User: The target is UPF0102 protein EV700_3316, from Pseudomonadota.

Target sequence: MESPTPLHLAAGQAAEDAACDFLAREGYHPLYRNFRSRRGEIDIIAIRGDLLVFVEVRYRASDSFGGALASVSRSKQQKIIATARYFLHHRPRFSDRAVRFDVIAITGNPGHWQFQWIPAAFLAE

Starting nanobody, numbered sequentially: QLQLVESGGGLVQAGGSMRLSCAASRNIINYHVGWHRQAPGKQRELVAKIFFSLIEYADSVKGRFTISRDNTKNTVYLQMNSLKVEDTAVYYCAAWDPETEETYWGQGTQVTVSS

Here is the predicted structure of the unmutated complex.
């Protein structure tokens, strides 16, 4: 569903693109976007050397509600971790890489993005 | 099996413009897609590639060529402006699937820039 996308979903898609661009500028190489499994989804999967990073992107047009945009619920963390395990199980070429789960929280609009990048925002247990 | 079909090539005068299209037989939104070219007697070289919002160009074409995509048509474009005789080559579309690590190539389309 592309053309009649509600304005807030279009801005969220633009924010995800901005997060991907941000990671690329930081020396990461995005390989996958919107990776899905039956257990959940991961917004961006990227590599940098021996590091494989699973990134959750959070977006809000303004920071008017304060606080915890970068916070990811334990339930969502578990879905992301399960999806990452599924990804790794099926892709032996990544088996020796260190794994990290990041959050990128984004506020604002195109041309006026503000980023909060939290490397290692949570750990797989 | 993914099929890629290039179109839009032909003869054009130097300084002119041309748009190449690469139509995929199925959805390629999650693929890394690029245009390559091979001039007579030279090795094939990357011209441009696109993955979502990430776009890269060869230095020789920056500012003159624009890669874009239309996901509703499973098509990637190369808009070529200010063409030079040295842009003469066979242009190939390539798509890399990160899931299978397979690279798919089109058959190529000839672009000839005359002075």
């Amino acid at each position: 569903m592309e053309s009649p996308t509600p304005l807030h979903l279009a801005a969220g898609q633009a924010a995800e693109d901005a997060a991907c661009d941000f990671l690329a500028r930081e020396g990461y190489h995005p390989l996958y976007r919107n990776f899905r499994s039956r257990r959940g989804e991961i917004d961006i999967i990227a590599i940098r050397g021996d590091l494989l990073v699973f990134v959750e992107v959070r977006y809000r047009a303004s920071d008017s509600f304060g606080g915890a945009l970068a916070s990811v619920s334990r339930s969502k963390q578990q879905k992301i971790i399960a999806t990452a395990r599924y990804f790794l199980h099926h892709r032996p070429r990544f088996s020796d890489r260190a794994v990290r789960f990041d959050v990128i929280a984004i506020t604002g609009n195109p041309g006026h993005w503000q980023f909060q990048w939290i490397p290692a925002a949570f750990l797989a247990e | 099996q993914l099929q890629l079909v290039e179109s839009g090539g032909g003869l054009v005068q130097a300084g002119g413009s041309m748009r190449l299209s690469c139509a995929a037989s199925r959805n390629i939104i999650n693929y890394h897609v690029g245009w390559h070219r091979q001039a007579p007697g030279k090795q094939r070289e990357l011209v441009a590639k696109i993955f979502f919002s990430l776009i890269e160009y060869a230095d020789s074409v920056k500012g003159r060529f624009t890669i874009s995509r239309d996901n509703t048509k499973n098509t990637v474009y190369l808009q070529m402006n200010s063409l030079k005789v040295e842009d003469t080559a066979v242009y190939y579309c390539a798509a890399w699937d990160p899931e299978t690590e397979e690279t798919y190539w089109g058959q190529g389309t000839q672009v000839t820039v005359s002075s």

Expert: Every structure and binding effect here comes from computed models of the complex, not from measurement.

User: I'm worried that F to Y at position 52 and E to D at position 101 might wreck binding. Should I be?

Expert: No, binding is predicted to improve, and this mutant becomes the current lead. In CDR2, Y52 rests against target R33 as F52 did. In CDR3, the shorter D101 still touches target R93 but loses the salt bridge, while binder E99 gains a backbone hydrogen bond to target Y32. Neither edit can be credited alone.

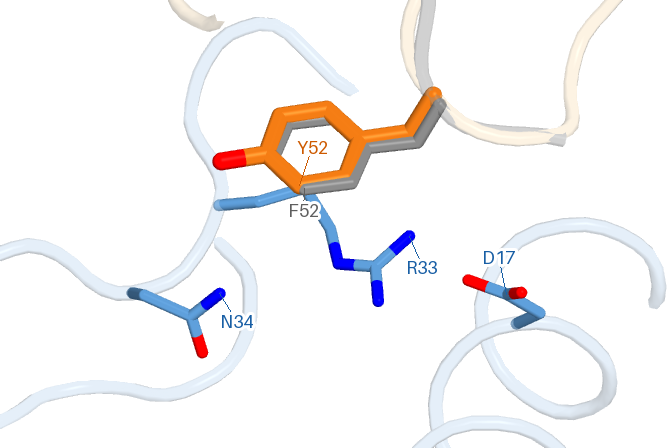
F to Y at position 52 near target D17, R33 and N34, with the old side chain gray, the new one orange and target residues blue. Here and below, any dashes link polar atoms that lie close in one sampled model; the text counts only contacts that most of the models share.

User: Summarise the binding consequence of F to L at position 51, Y to N at position 52 and D to S at position 101.

Expert: Greatly reduced predicted binding, with no reliable placement on the target. In the current lead, F51 covers target P30, L31, Y32 and R33, Y52 meets target R33, and D101 meets target R93. Giving up both rings and a charge may remove too much support.

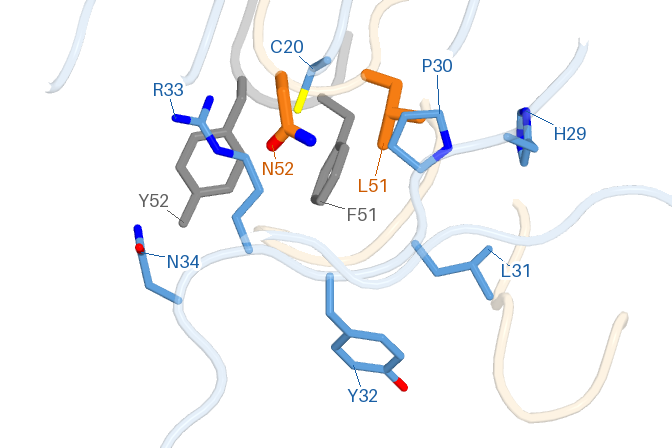
F to L at position 51 and Y to N at position 52, near target C20 and H29 through N34.

User: Would F to V at position 51, L to S at position 54 and E to W at position 99 raise or lower binding?

Expert: Lower it sharply, according to the prediction, which finds no convincing complex. Valine and serine offer less nonpolar surface where F51 covers the target strand and L54 meets target C20, D21, A24 and P30. Tryptophan cannot replace the salt bridge from binder E99 to target R91. Any of these could contribute.

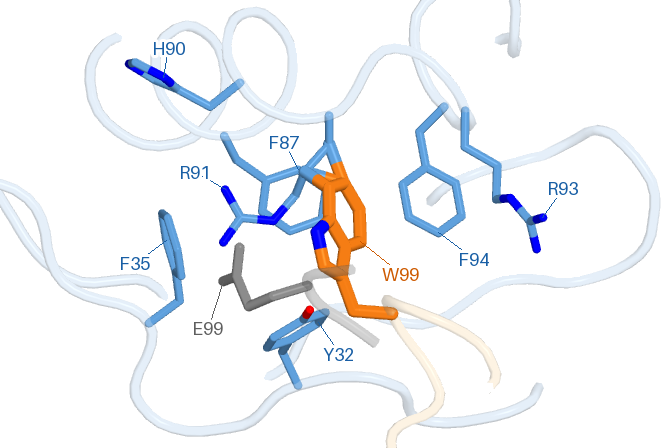
E to W at position 99, with target residues including Y32, F87, R91 and F94.

User: Is the mutant with H to W at position 32 and S to T at position 53 a stronger binder than the current lead?

Expert: No, it is predicted to be weaker. In CDR1, H32 hydrogen-bonds to the backbone of target L31, whereas W32 bonds to target H29 and the P30 backbone, and leans on H29. T53 keeps serine's contacts with target D17 and D21, but binder L54 loses target C20. The added bulk may shift the fit.

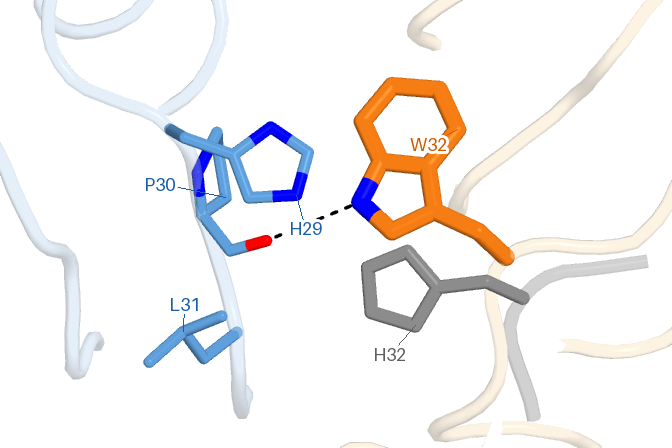
H to W at position 32, beside target H29, P30 and L31.

User: Should I worry about P to L at position 98 with E to Y at position 99?

Expert: Yes, binding is predicted to worsen. Y99 lies against target Y32, F87, R91 and F94 and forms hydrogen bonds there, but the R91 salt bridge goes, as do both edited positions' backbone bonds to target Y32. Binder N30 gains contacts, while binder H32 moves its bond from target L31 to P30 and W96 leaves L31. The new contacts apparently do not repay the losses.

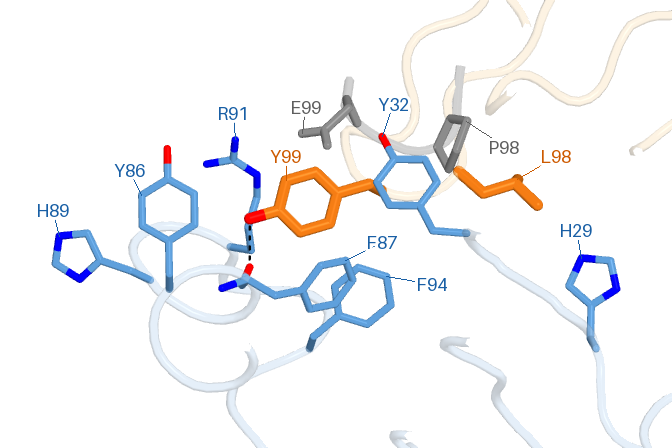
E to Y at position 99 and P to L at position 98, with target residues including Y32, F87, R91 and F94.

User: Sum up the effect of Y to F at position 52, S to G at position 53 and D to E at position 101.

Expert: Much weaker predicted binding, without a dependable pose. This amounts to the starting sequence with G53, which lacks the hydroxyl that S53 offers target D21 and may loosen CDR2. That effect cannot be separated from undoing the earlier gain.

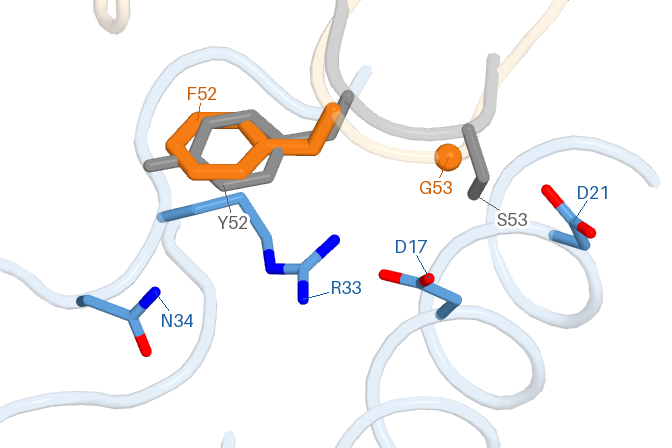
Y to F at position 52 and S to G at position 53, near target D17, D21, R33 and N34.

User: Would Y to F at position 52, E to L at position 56 and D to E at position 101 be expected to raise or lower binding?

Expert: It is expected to fall a long way, and the complex becomes uncertain. The same reversions now accompany the loss of an acid in CDR2. Binder E56 has no consistent target contact, so the contacts do not explain any part it plays.

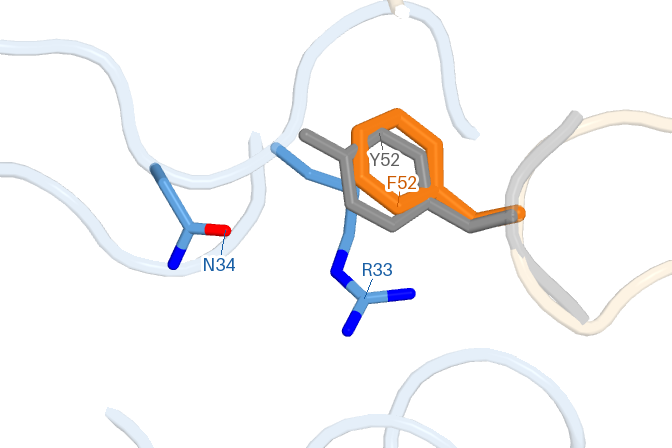
Y to F at position 52, beside target R33 and N34.

User: Do Y to F at position 52, E to D at position 56 and E to D at position 99 make a stronger binder?

Expert: Yes, stronger in the prediction, so this mutant, which retains D101, becomes the current lead. D99 keeps the salt bridge to target R91 and the backbone bond to target Y32, and adds a further hydrogen bond to Y32. F52 still meets target R33, and D56 makes no lasting contact. The shorter acid at 99 plausibly fits better, though it is not tested alone.

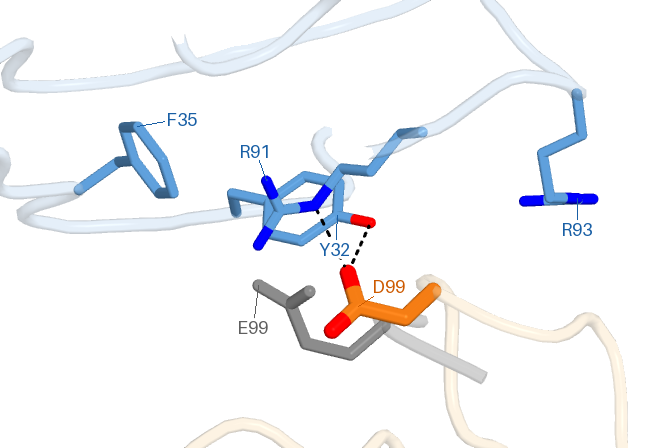
E to D at position 99, among target Y32, F35, R91 and R93.

User: I'm worried about D to L at position 56 with D to E at position 101. Should I be?

Expert: Yes, predicted binding is far worse. Neither residue at 56 steadily touches the target, and E101 forms a salt bridge with target R93, as D101 does in the current lead. The contacts leave this drop unexplained.

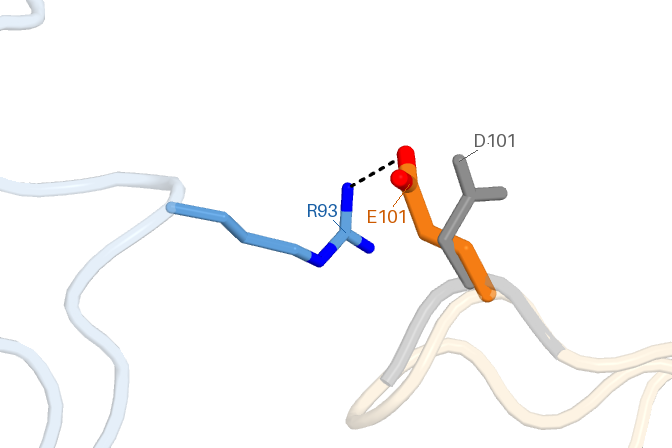
D to E at position 101, beside target R93.

User: What is the consequence of W to G at position 96, P to A at position 98 and D to E at position 99?

Expert: A large predicted loss, with no trustworthy pose. The edits remove the W96 ring from target L31, free the backbone where P98 bonds to target Y32 and R93, and lengthen the acid facing target R91. CDR3 may become too flexible to hold its shape.

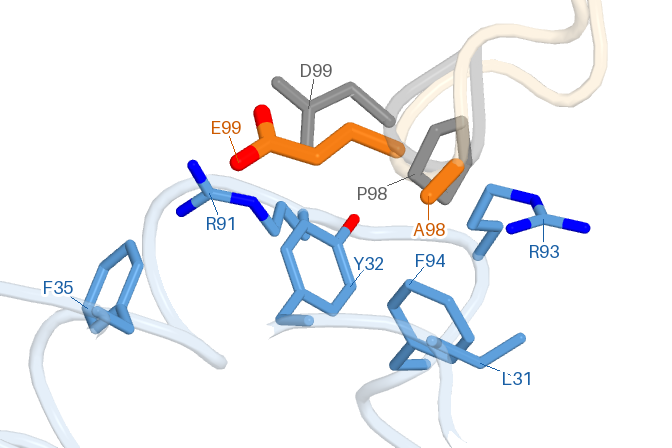
D to E at position 99 and P to A at position 98, laid onto the current lead's pose near target L31, Y32, R91 and R93.

User: Relative to the current lead, which way would W to G at position 96 and D to E at position 101 move binding?

Expert: Steeply down, in the model. E101 keeps the salt bridge to target R93, but G96 loses contact with target L31. Binder H32 also loses its bond to L31, and P98 and D99 lose their backbone bonds to target Y32. CDR1 picks up other contacts, yet the spreading losses suggest that tryptophan helps position its neighbours.

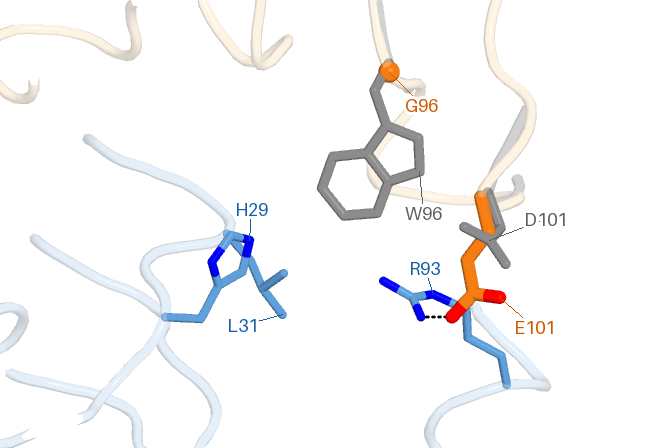
D to E at position 101 and W to G at position 96, with target H29, L31 and R93.

User: Is binding stronger with F to L at position 51, S to D at position 53 and D to Q at position 101?

Expert: No, it is predicted to be much weaker, and no clear binding mode emerges. D53 would put a negative charge beside target D17 and D21, probably causing repulsion. The mutant also gives up the F51 ring and the charge that pairs with target R93.

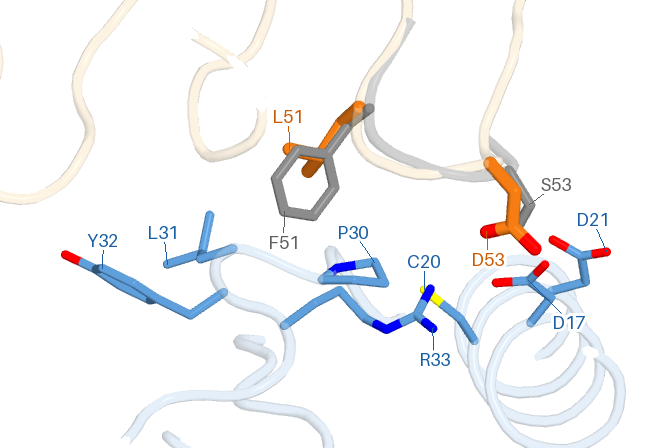
F to L at position 51 and S to D at position 53, laid onto the current lead's pose near target D17, D21 and P30 through R33.

User: Should H to F at position 32 and P to S at position 98 concern me?

Expert: Yes, modelled binding falls heavily, leaving the pose unresolved. Phenylalanine cannot make histidine's hydrogen bond to the target L31 backbone, and serine lacks the rigidity that may align binder P98 with target Y32 and R93.

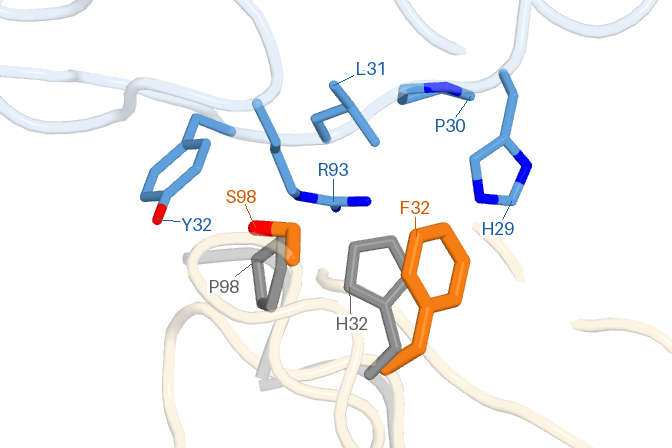
P to S at position 98 and H to F at position 32, near target H29 through Y32 and R93.

User: Summarise the effect of S to R at position 53 and D to P at position 101.

Expert: Severely reduced predicted binding, with no settled placement. Arginine complements target D17 and D21 in charge but may be too large for serine's place. Proline removes the salt bridge to target R93 and could distort CDR3. Either edit could be responsible.

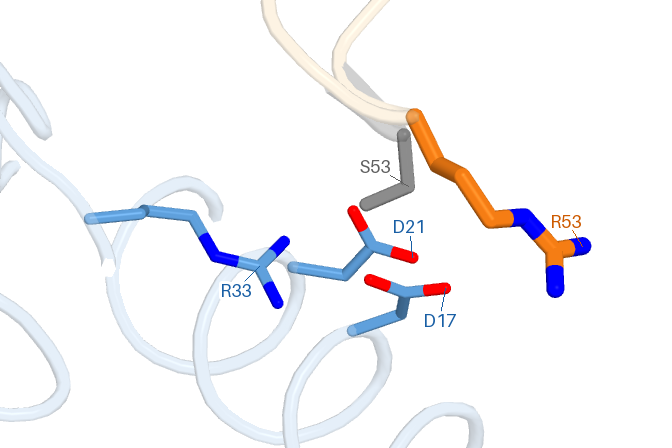
S to R at position 53, near target D17, D21 and R33.

User: Would F to I at position 51 and L to F at position 54 raise or lower binding?

Expert: Lower it greatly, by prediction, and the pose is unreliable. Binder F51 and L54 both touch target P30, with L54 also reaching target C20 and D21. Both replacements remain hydrophobic, which suggests that this patch is selective about shape.

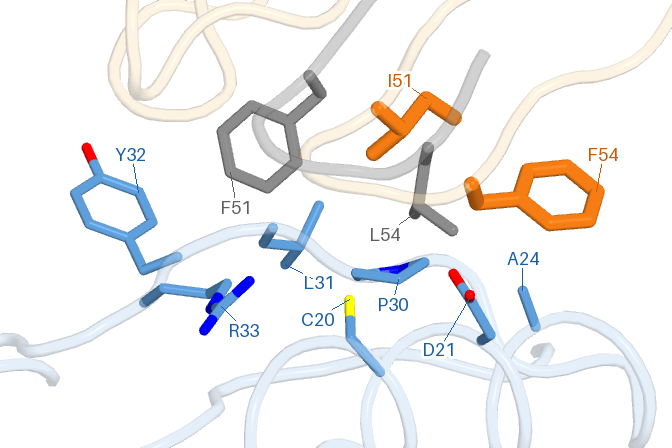
L to F at position 54 and F to I at position 51, near target C20, D21, A24 and P30 through R33.

User: Is the mutant with F to S at position 52 and D to Q at position 101 stronger than the current lead?

Expert: No, computed binding is far weaker, without a well-defined complex. Serine removes the ring lying against target R33, and neutral glutamine cannot form a salt bridge with target R93, so the hold on both arginines probably suffers.

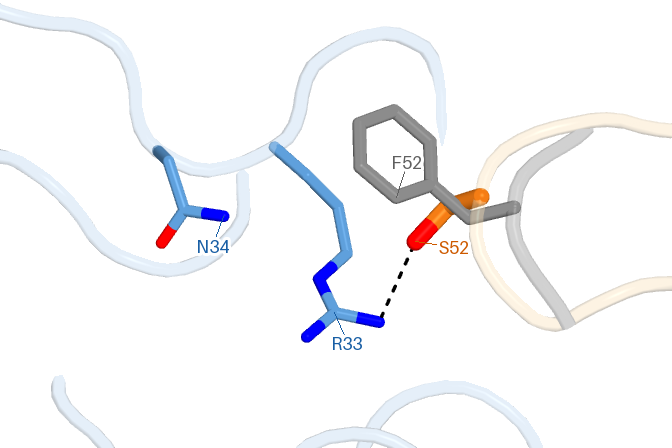
F to S at position 52, beside target R33 and N34.

User: Which design is best overall?

Expert: The one carrying E to D at positions 56, 99 and 101, with position 52 back to F. Its predicted binding is far better than the start's, and the modelled interface has moderate confidence.

Final sequence: QLQLVESGGGLVQAGGSMRLSCAASRNIINYHVGWHRQAPGKQRELVAKIFFSLIDYADSVKGRFTISRDNTKNTVYLQMNSLKVEDTAVYYCAAWDPDTDETYWGQGTQVTVSS

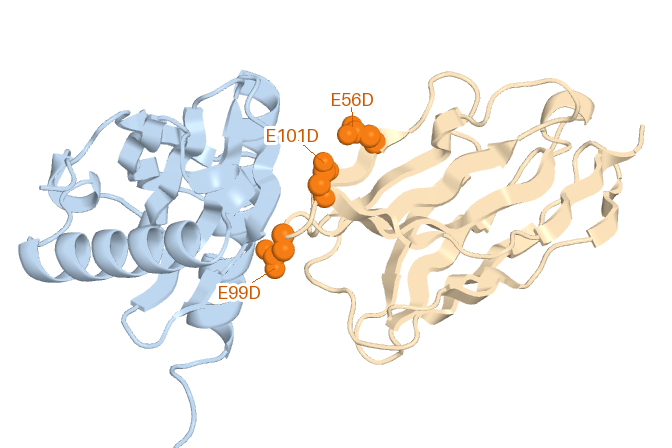
The whole final complex, with the target pale blue, the binder pale orange and side chains that differ from the start as orange spheres.

User: What does this target want from a binder?

Expert: The predictions favor close coverage of the target strand from P30 to R33, using aromatic rings at binder positions 51, 52 and 96 and a hydrogen-bonding histidine at 32. Against the target helix bearing D17, C20 and D21, they favor a small, polar serine at 53 and leucine at 54. In CDR3, they favor proline at 98 and short acids at 99 and 101, facing target Y32, R91 and R93.

Because the edits come in groups, each individual preference is an inference. On that basis, avoid removing the rings or the proline, adding bulk at 32, 53 or 54, putting glycine or an acid at 53, and neutralising 99 or 101. Keep an acid at 56 too, although no target contact explains why.